The target is bacterial holo-[acyl-carrier-protein] synthase.

Target sequence: MPIGLGVDIITISRMRDVLETGGKVFMDKVFTPWEQQRAETHPDRVAYLAMTFAAKEAIFKTFGIGWETGVQFKEIEVRDGEHGEPIPVLTGRFAELASGRDVSRVLLSLSYDGDYAVAVATLSK

Starting nanobody (VHH) sequence, numbered sequentially rather than by an antibody scheme: EVQLVESGGGLVRAGGSLRLSCAASLRTSEIFILATGWFRQDPGKEREFVAAIKTISLETSYPDSVKGRFTISKDNARNAVYLQMNNLKPEDTAVYYCAVYLLSADSDPPQVYWGQGTQVTVSS

This is the structural model for those sequences.
């Protein structure tokens, strides 16, 4: 049974604008080196980054902690599973929160179509 | 360096309206703002979340205590964020603070900057 649920939707065109104008700071502070490298092999680099950003936002929501506490985007890394499914890897504060709440799984589903990227995340014991 | 300026506070009767503004002065080449929000605080109490807007998704969020009465909005042309407060109640009396969640090449947590605050007083 899930004990947390989060969803996030963003527009890919807005992500494109951010990547073109927001520069290195946004890229390096939000995405891990692995994610940045993986984006270069994805059929749609910007859509991949948009889904990955939405995934981190969705996971933040499942834990119910707000940005005002100084959350770290790179403490969540979205990896590829054996069949290409998204696998979140938690470190730091999020790893500690998951452990303290007896979270055994963080499930993630991502999709994009047209100009929208969506991420859904659940926490389960 | 980040400078946040709040304005629009004041004294208003219950049922009235106020519009708060938050303008940020930033060095854009080294800094990126991901979220802007409003918090409020009575003396001796913890700060209470009031409203937030995210830069990329433009998603807004509010606690139940203000939902339907307060609206946060962003004006990209003026580089400002507003909080429209309608149907004000004496319980809304507080110092209101603007805050930004900021990414910087040089910073580690905390990545949140706070304004000086503006007083809102709602009389019955």
């Amino acid at each position: 049974m899930p004990i947390g649920l989060g969803v996030d939707i963003i527009t890919i065109s807005r992500m494109r604008d951010v990547l073109e104008t927001g520069g290195k700071v946004f890229m390096d502070k939000v995405f891990t080196p692995w994610e940045q490298q993986r984006a270069e092999t994805h059929p749609d680099r910007v859509a991949y980054l948009a889904m990955t950003f939405a995934a981190k936002e969705a996971i933040f929501k499942t834990f119910g902690i707000g940005w005002e506490t100084g959350v770290q985007f790179k403490e969540i890394e979205v990896r590829d599973g054996e069949h290409g499914e998204p696998i979140p890897v938690l470190t730091g504060r999020f790893a500690e929160l998951a452990s303290g709440r007896d979270v055994s799984r963080v499930l993630l589903s991502l999709s994009y179509d047209g100009d929208y990227a969506v991420a859904v995340a659940t926490l389960s014991k | 360096e980040v400078q946040l300026v709040e304005s629009g506070g004041g004294l208003v009767r219950a049922g009235g309206s106020l519009r708060l503004s938050c303008a940020a002065s930033l060095r854009t080449s080294e800094i990126f703002i991901l979220a802007t929000g409003w918090f409020r605080q009575d003396p001796g109490k913890e700060r209470e979340f009031v409203a937030a807007i995210k830069t990329i998704s433009l998603e807004t969020s509010y606690p139940d205590s203000v939902k339907g009465r307060f609206t946060i909005s962003k004006d990209n042309a003026r580089n400002a964020v507003y909080l429209q407060m309608n149907n004000l109640k004496p319980e809304d009396t507080a110092v209101y603070y603007c805050a930004v969640y900021l990414l910087s090449a040089d910073s580690d947590p905390p990545q949140v900057y706070w304004g000086q605050g503006t007083q809102v007083t709602v009389s019955s």

All structures and binding outcomes here are computational predictions, and none has been measured.

The Ser57→Trp variant has predicted binding on par with that of the starting design. In CDR2, serine only grazes the target's Ile9, Ile10 and Arg14, whereas tryptophan lies against the strand residues Asp8 and Ile10. Two like-charge approaches to the target disappear, but so does the contact between binder Ala52 and target Trp67. Gains and losses may cancel, and the starting design stays.

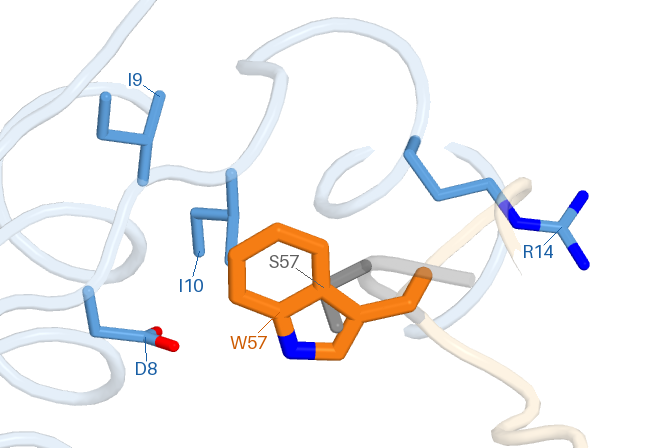
Ser57→Trp beside target Asp8, Ile9, Ile10 and Arg14, with the old side chain gray, the new one orange and the target's residues blue. In every panel, a dashed line is a polar contact in that particular model; some don't hold up in repeat predictions, and the text doesn't count them.

Pro110→Ile probably makes the binder hold the target more tightly. This CDR3 proline has no steady contact, while isoleucine nestles against the target's Phe60, Val71 and Phe73 and forms a backbone-to-backbone hydrogen bond with Val71. A branched hydrocarbon suits that nonpolar patch, and replacing proline also supplies a backbone NH, so both features may contribute. Nearby, binder Tyr101 moves its hydrogen bond from the backbone of target Val71 to that of Glu68, and binder Leu103 reaches target Phe73. This becomes the best design so far.

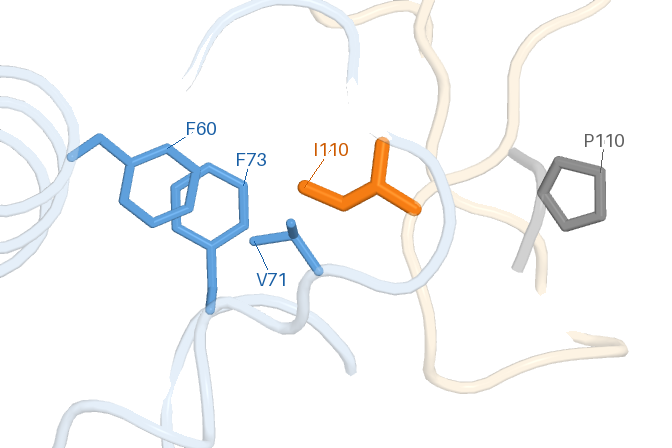
Pro110→Ile with target Phe60, Val71 and Phe73, the old binder laid onto the new pose.

Carrying Asp108→Pro, the binder is predicted to bind like the best design so far. The CDR3 aspartate forms a salt bridge with target Lys29, whereas proline only brushes Lys29 and Gln72. Binder Ser104 gains a backbone hydrogen bond to Lys29, which may compensate. The salt bridge seems dispensable here, but the replacement is not kept.

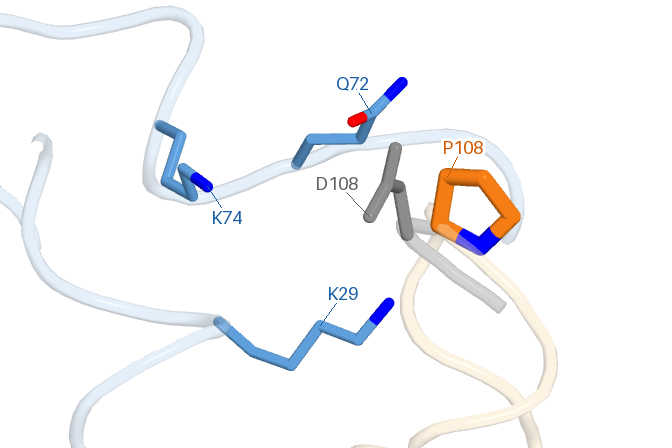
Asp108→Pro near target Lys29, Gln72 and Lys74.

For Glu30→Arg + Leu103→Ser + Asp108→Ser, computed binding is far weaker than that of the best design so far. The variant cannot be placed reliably on the target, so only the old contacts offer clues. Glu30 in CDR1 hardly meets target Val25, Leu103 in CDR3 covers target Phe26, Lys29 and Phe73, and Asp108 pairs with Lys29. Losing leucine's nonpolar bulk is a plausible cause, as is the added net positive charge near a lysine, but the replacements cannot be separated. All are discarded.

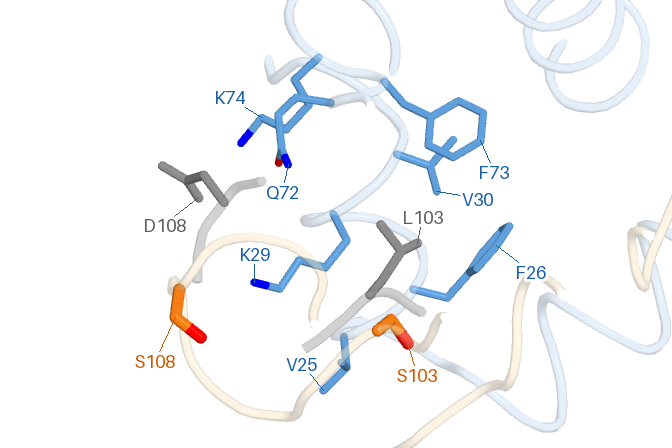
Leu103→Ser + Asp108→Ser, shown with target residues including Phe26, Lys29 and Phe73.

Ser107→Ile probably leaves binding about as tight as before. Both residues hydrogen-bond to target Lys29 through the CDR3 backbone, which may explain why the side chain matters little. Isoleucine finds no new partner, binder Ala99 loses touch with target Trp67, and serine stays.

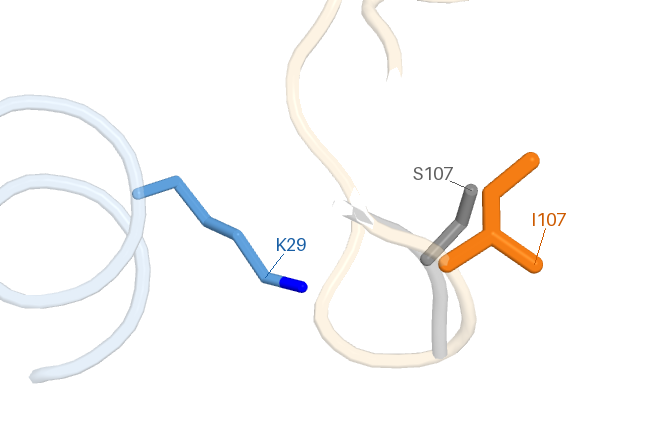
Ser107→Ile beside target Lys29.

With Ser104→Gln, the binder is expected to match the best design so far. Despite its longer reach, glutamine skims the target's helical Val25 and Lys29 just as serine does. Its CDR3 neighbour Ala105 gains a backbone hydrogen bond to Lys29 without evident benefit, and the replacement is set aside.

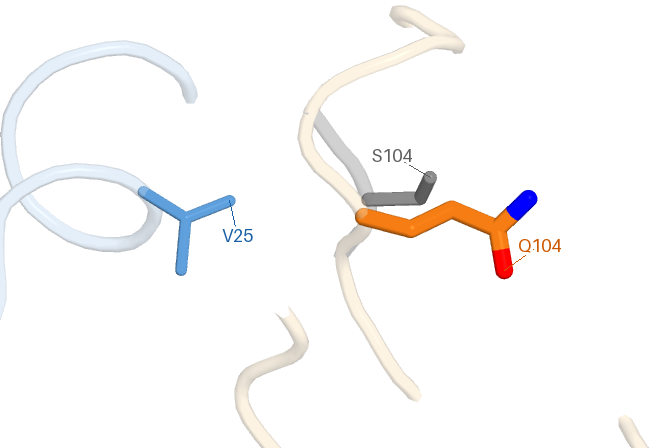
Ser104→Gln near target Val25.

The Leu103→Lys + Ile110→Trp + Val112→Met variant, changed entirely within CDR3, has far weaker predicted binding than the best design so far. Lysine at 103 gives up target Phe26 and Phe73 and touches only Lys29, another positive residue. Tryptophan at 110 meets target Lys29, Val30, Gln72 and Phe73 and makes new hydrogen bonds, but loses Phe60 and Val71. Methionine keeps target Trp67 and drops Thr69, while binder Phe39 and Ala99 both leave Trp67. The new hydrogen bonds apparently cannot repay the disturbed nonpolar fit, and the variant is dropped.

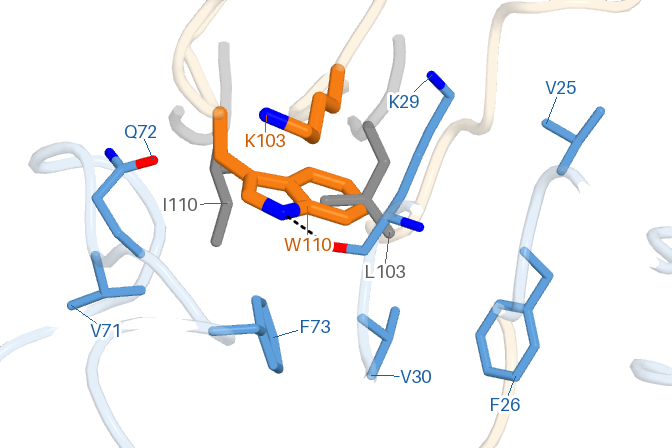
Leu103→Lys + Ile110→Trp among target residues including Phe26, Lys29, Val71 and Phe73.

Phe32→Tyr + Val100→Tyr + Ala105→Pro probably loosens the binder's hold on the target. In CDR1, tyrosine at 32 retains target Val18 and Phe26 but loses Gly22. In CDR3, position 100 stays at the fringe of target Trp67, and proline at 105 settles against target Val25, which alanine only skirts. These small changes do not explain the decline, although a bulkier or stiffer CDR3 might. None is carried forward.

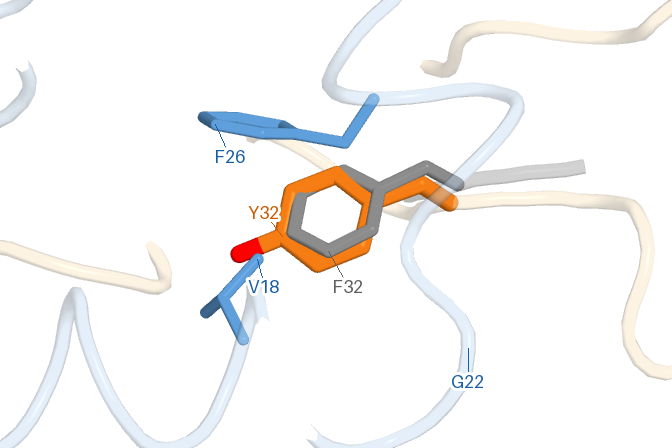
Phe32→Tyr with target Val18, Gly22 and Phe26.

Carrying Ser107→Tyr, the binder is modelled to bind about as well as the best design so far. Position 107 loses its backbone hydrogen bond to target Lys29 and scarcely reaches that residue, while binder Ala105 gains such a bond. The loop seems able to engage Lys29 from several points. Serine is again retained.

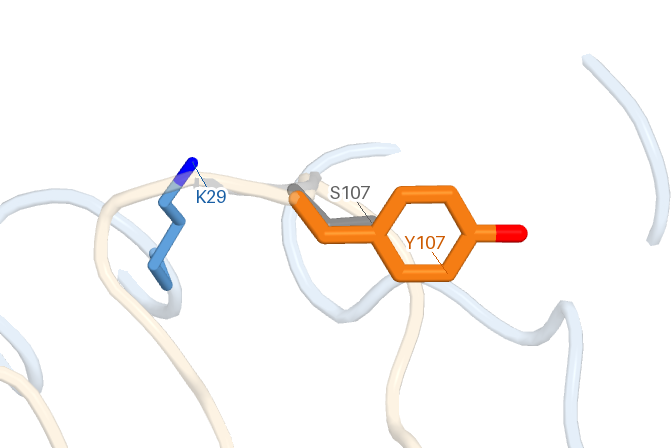
Ser107→Tyr beside target Lys29.

For Leu34→Gln + Ser104→Gly + Asp108→Arg, predicted binding falls far below that of the best design so far. The binder shifts on the target, and position 34 in CDR1 trades target Phe73 for Trp67. Glycine at 104 remains peripheral, while arginine at 108 loses the salt bridge to target Lys29 and only grazes Gln72. Despite new contacts elsewhere, binder Phe39 and Ala99 again lose target Trp67. Since proline is tolerated at 108, the missing salt bridge alone is an unlikely cause. A polar residue at 34, the reversed charge or a looser loop could each contribute, and the variant is rejected.

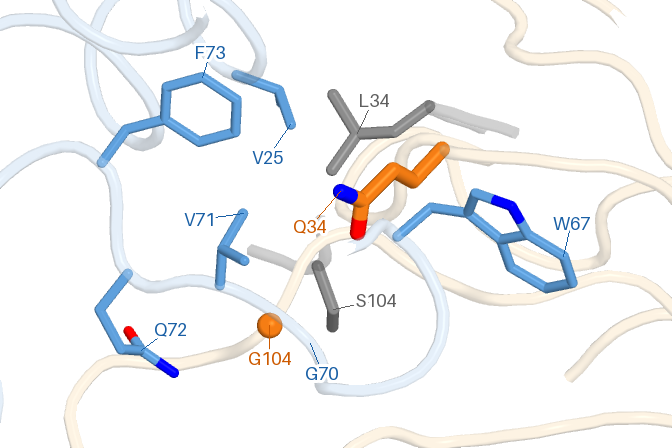
Leu34→Gln + Ser104→Gly with target residues including Trp67, Gln72 and Phe73.

Tyr101→Gln + Ser107→Asn + Pro109→Gly probably tightens binding to the target. Within CDR3, glutamine at 101 stays against target Trp67 but lacks tyrosine's hydrogen bond to the Glu68 backbone. Asparagine at 107 preserves the backbone bond to target Lys29, and binder Ala105 adds another. Glycine at 109 sits more lightly on target Gly70 than proline does, and binder Val112 loses target Thr69. The contacts alone do not account for the gain, though a less bulky, more flexible CDR3 may settle better along the target's loop. No replacement can be credited alone, and all three enter the best design so far.

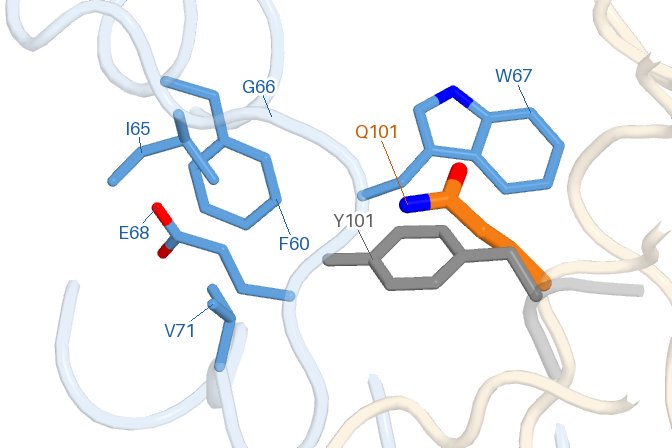
Tyr101→Gln with target residues including Phe60, Trp67, Glu68 and Val71.

With Ala35→Gly + Ala52→Ser + Leu103→Val, the binder is expected to bind like the best design so far. Glycine in CDR1 nearly lets go of target Trp67, while serine in CDR2 maintains contact with it. Valine at 103 loses target Phe26 but keeps Lys29 and Phe73. The contrast with the serine and lysine variants at 103 suggests that nonpolar character matters more than exact size, though each comes with other replacements. This set is not adopted.

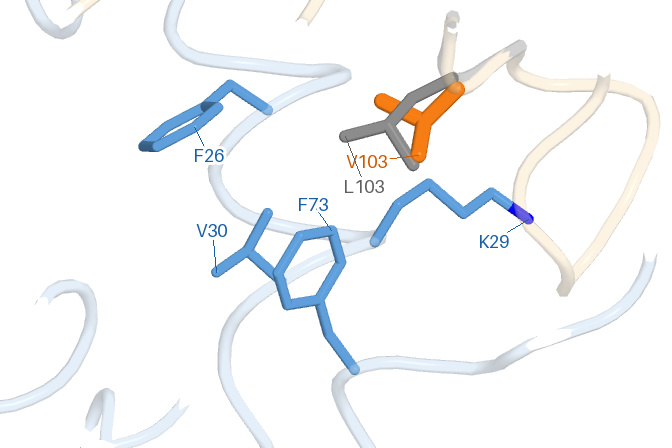
Leu103→Val with target Phe26, Lys29, Val30 and Phe73.

The Gly109→Glu variant has computed binding level with that of the best design so far. Glutamate rests against the target's loop residues Gly70 and Gln72, which glycine only brushes. However, backbone hydrogen bonds are lost from binder Asn107 to target Lys29 and from binder Ile110 to target Gly70. The exchange appears even, suggesting that glycine's flexibility is not essential, but glycine stays.

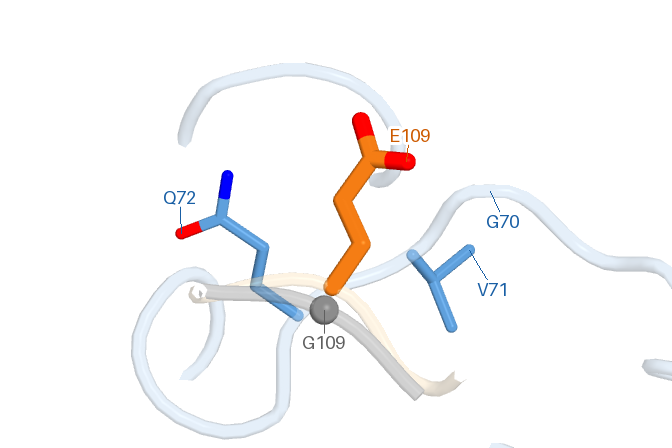
Gly109→Glu beside target Gly70, Val71 and Gln72.

Leu102→Phe + Asn107→Tyr + Gly109→Ala probably leaves the binder holding the target about as tightly. Position 102 in CDR3 has no steady contact with either side chain, and tyrosine at 107 keeps the backbone bond to target Lys29. Alanine leans on target Gly70 and binder Phe32 gains target Gly22, but binder Ile110 loses its bond to Gly70 and its side-chain contact with Val71. The new aromatic rings appear to add nothing, and the set is not kept.

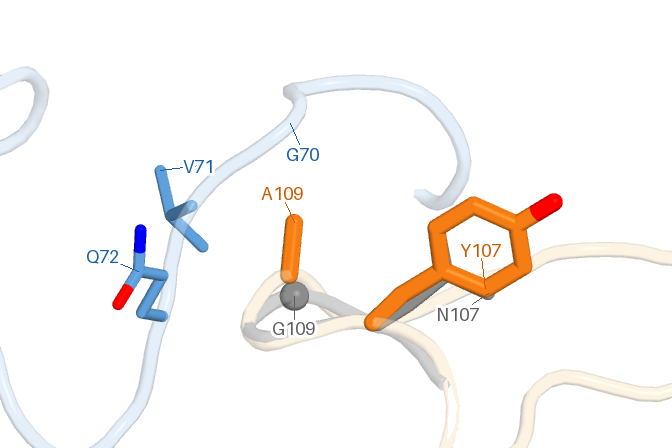
Asn107→Tyr + Gly109→Ala, shown with target Gly70, Val71 and Gln72.

Carrying Glu30→Asp + Phe32→Tyr + Gly109→Ala, the binder is predicted to bind much like the best design so far. Aspartate preserves the charge at 30 and stays at the edge of target Val25. Tyrosine at 32 keeps target Val18 and Phe26 and adds Gly22, so it seems an unlikely sole cause of the earlier decline with Val100→Tyr + Ala105→Pro. Alanine again meets target Gly70, while binder Ile110 loosens from Gly70 and Val71 and binder Asn107 loses its bond to target Lys29. These replacements are left out too.

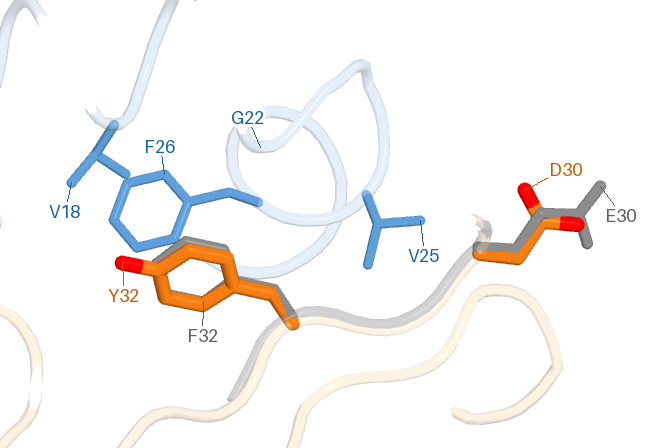
Glu30→Asp + Phe32→Tyr with target Val18, Gly22, Val25 and Phe26.

The best design overall carries Tyr101→Gln + Ser107→Asn + Pro109→Gly + Pro110→Ile. It has a confidently modelled interface and is predicted to bind far better than the starting design.

Final sequence: EVQLVESGGGLVRAGGSLRLSCAASLRTSEIFILATGWFRQDPGKEREFVAAIKTISLETSYPDSVKGRFTISKDNARNAVYLQMNNLKPEDTAVYYCAVQLLSADNDGIQVYWGQGTQVTVSS

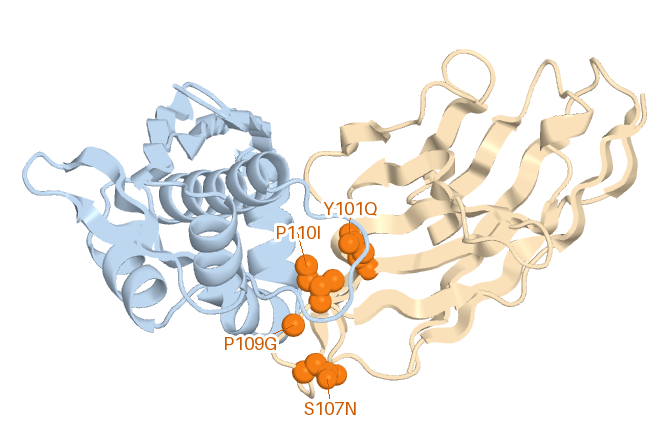
The whole final complex, with the target pale blue, the binder pale orange and the side chains that differ from the start as orange spheres.

Against this target, the predictions favor well-fitted nonpolar contacts. The clearest case is isoleucine at binder position 110, which lies against target Val71 and Phe73 while its backbone bonds to Gly70 and Val71. Leucine at 34, leucine or valine at 103 and an aromatic ring at 32 appear to suit the surface formed by target Val18, Phe26 and Phe73. Target Trp67 is surrounded by binder Ala35, Phe39, Ala52, Ala99, Gln101 and Val112. In CDR2, Ile56 covers target Ile10, Met15, Val18, Phe26 and Phe53, while Lys54 and Glu59 form salt bridges with target Glu57 and Lys61 respectively, although no variant tests these three binder positions.

Target Lys29 is met by the CDR3 backbone and by Asp108, whose salt bridge seems optional. Binder positions 57, 104, 107 and 109 tolerate quite different side chains, with no predicted reward for size alone. The predictions disfavor combinations that put polar or charged residues at 34 or 103, tryptophan at 110 or extra positive charge near target Lys29, or that draw the binder away from target Trp67. Because these warnings come from combined replacements, they apply less certainly to any one alone.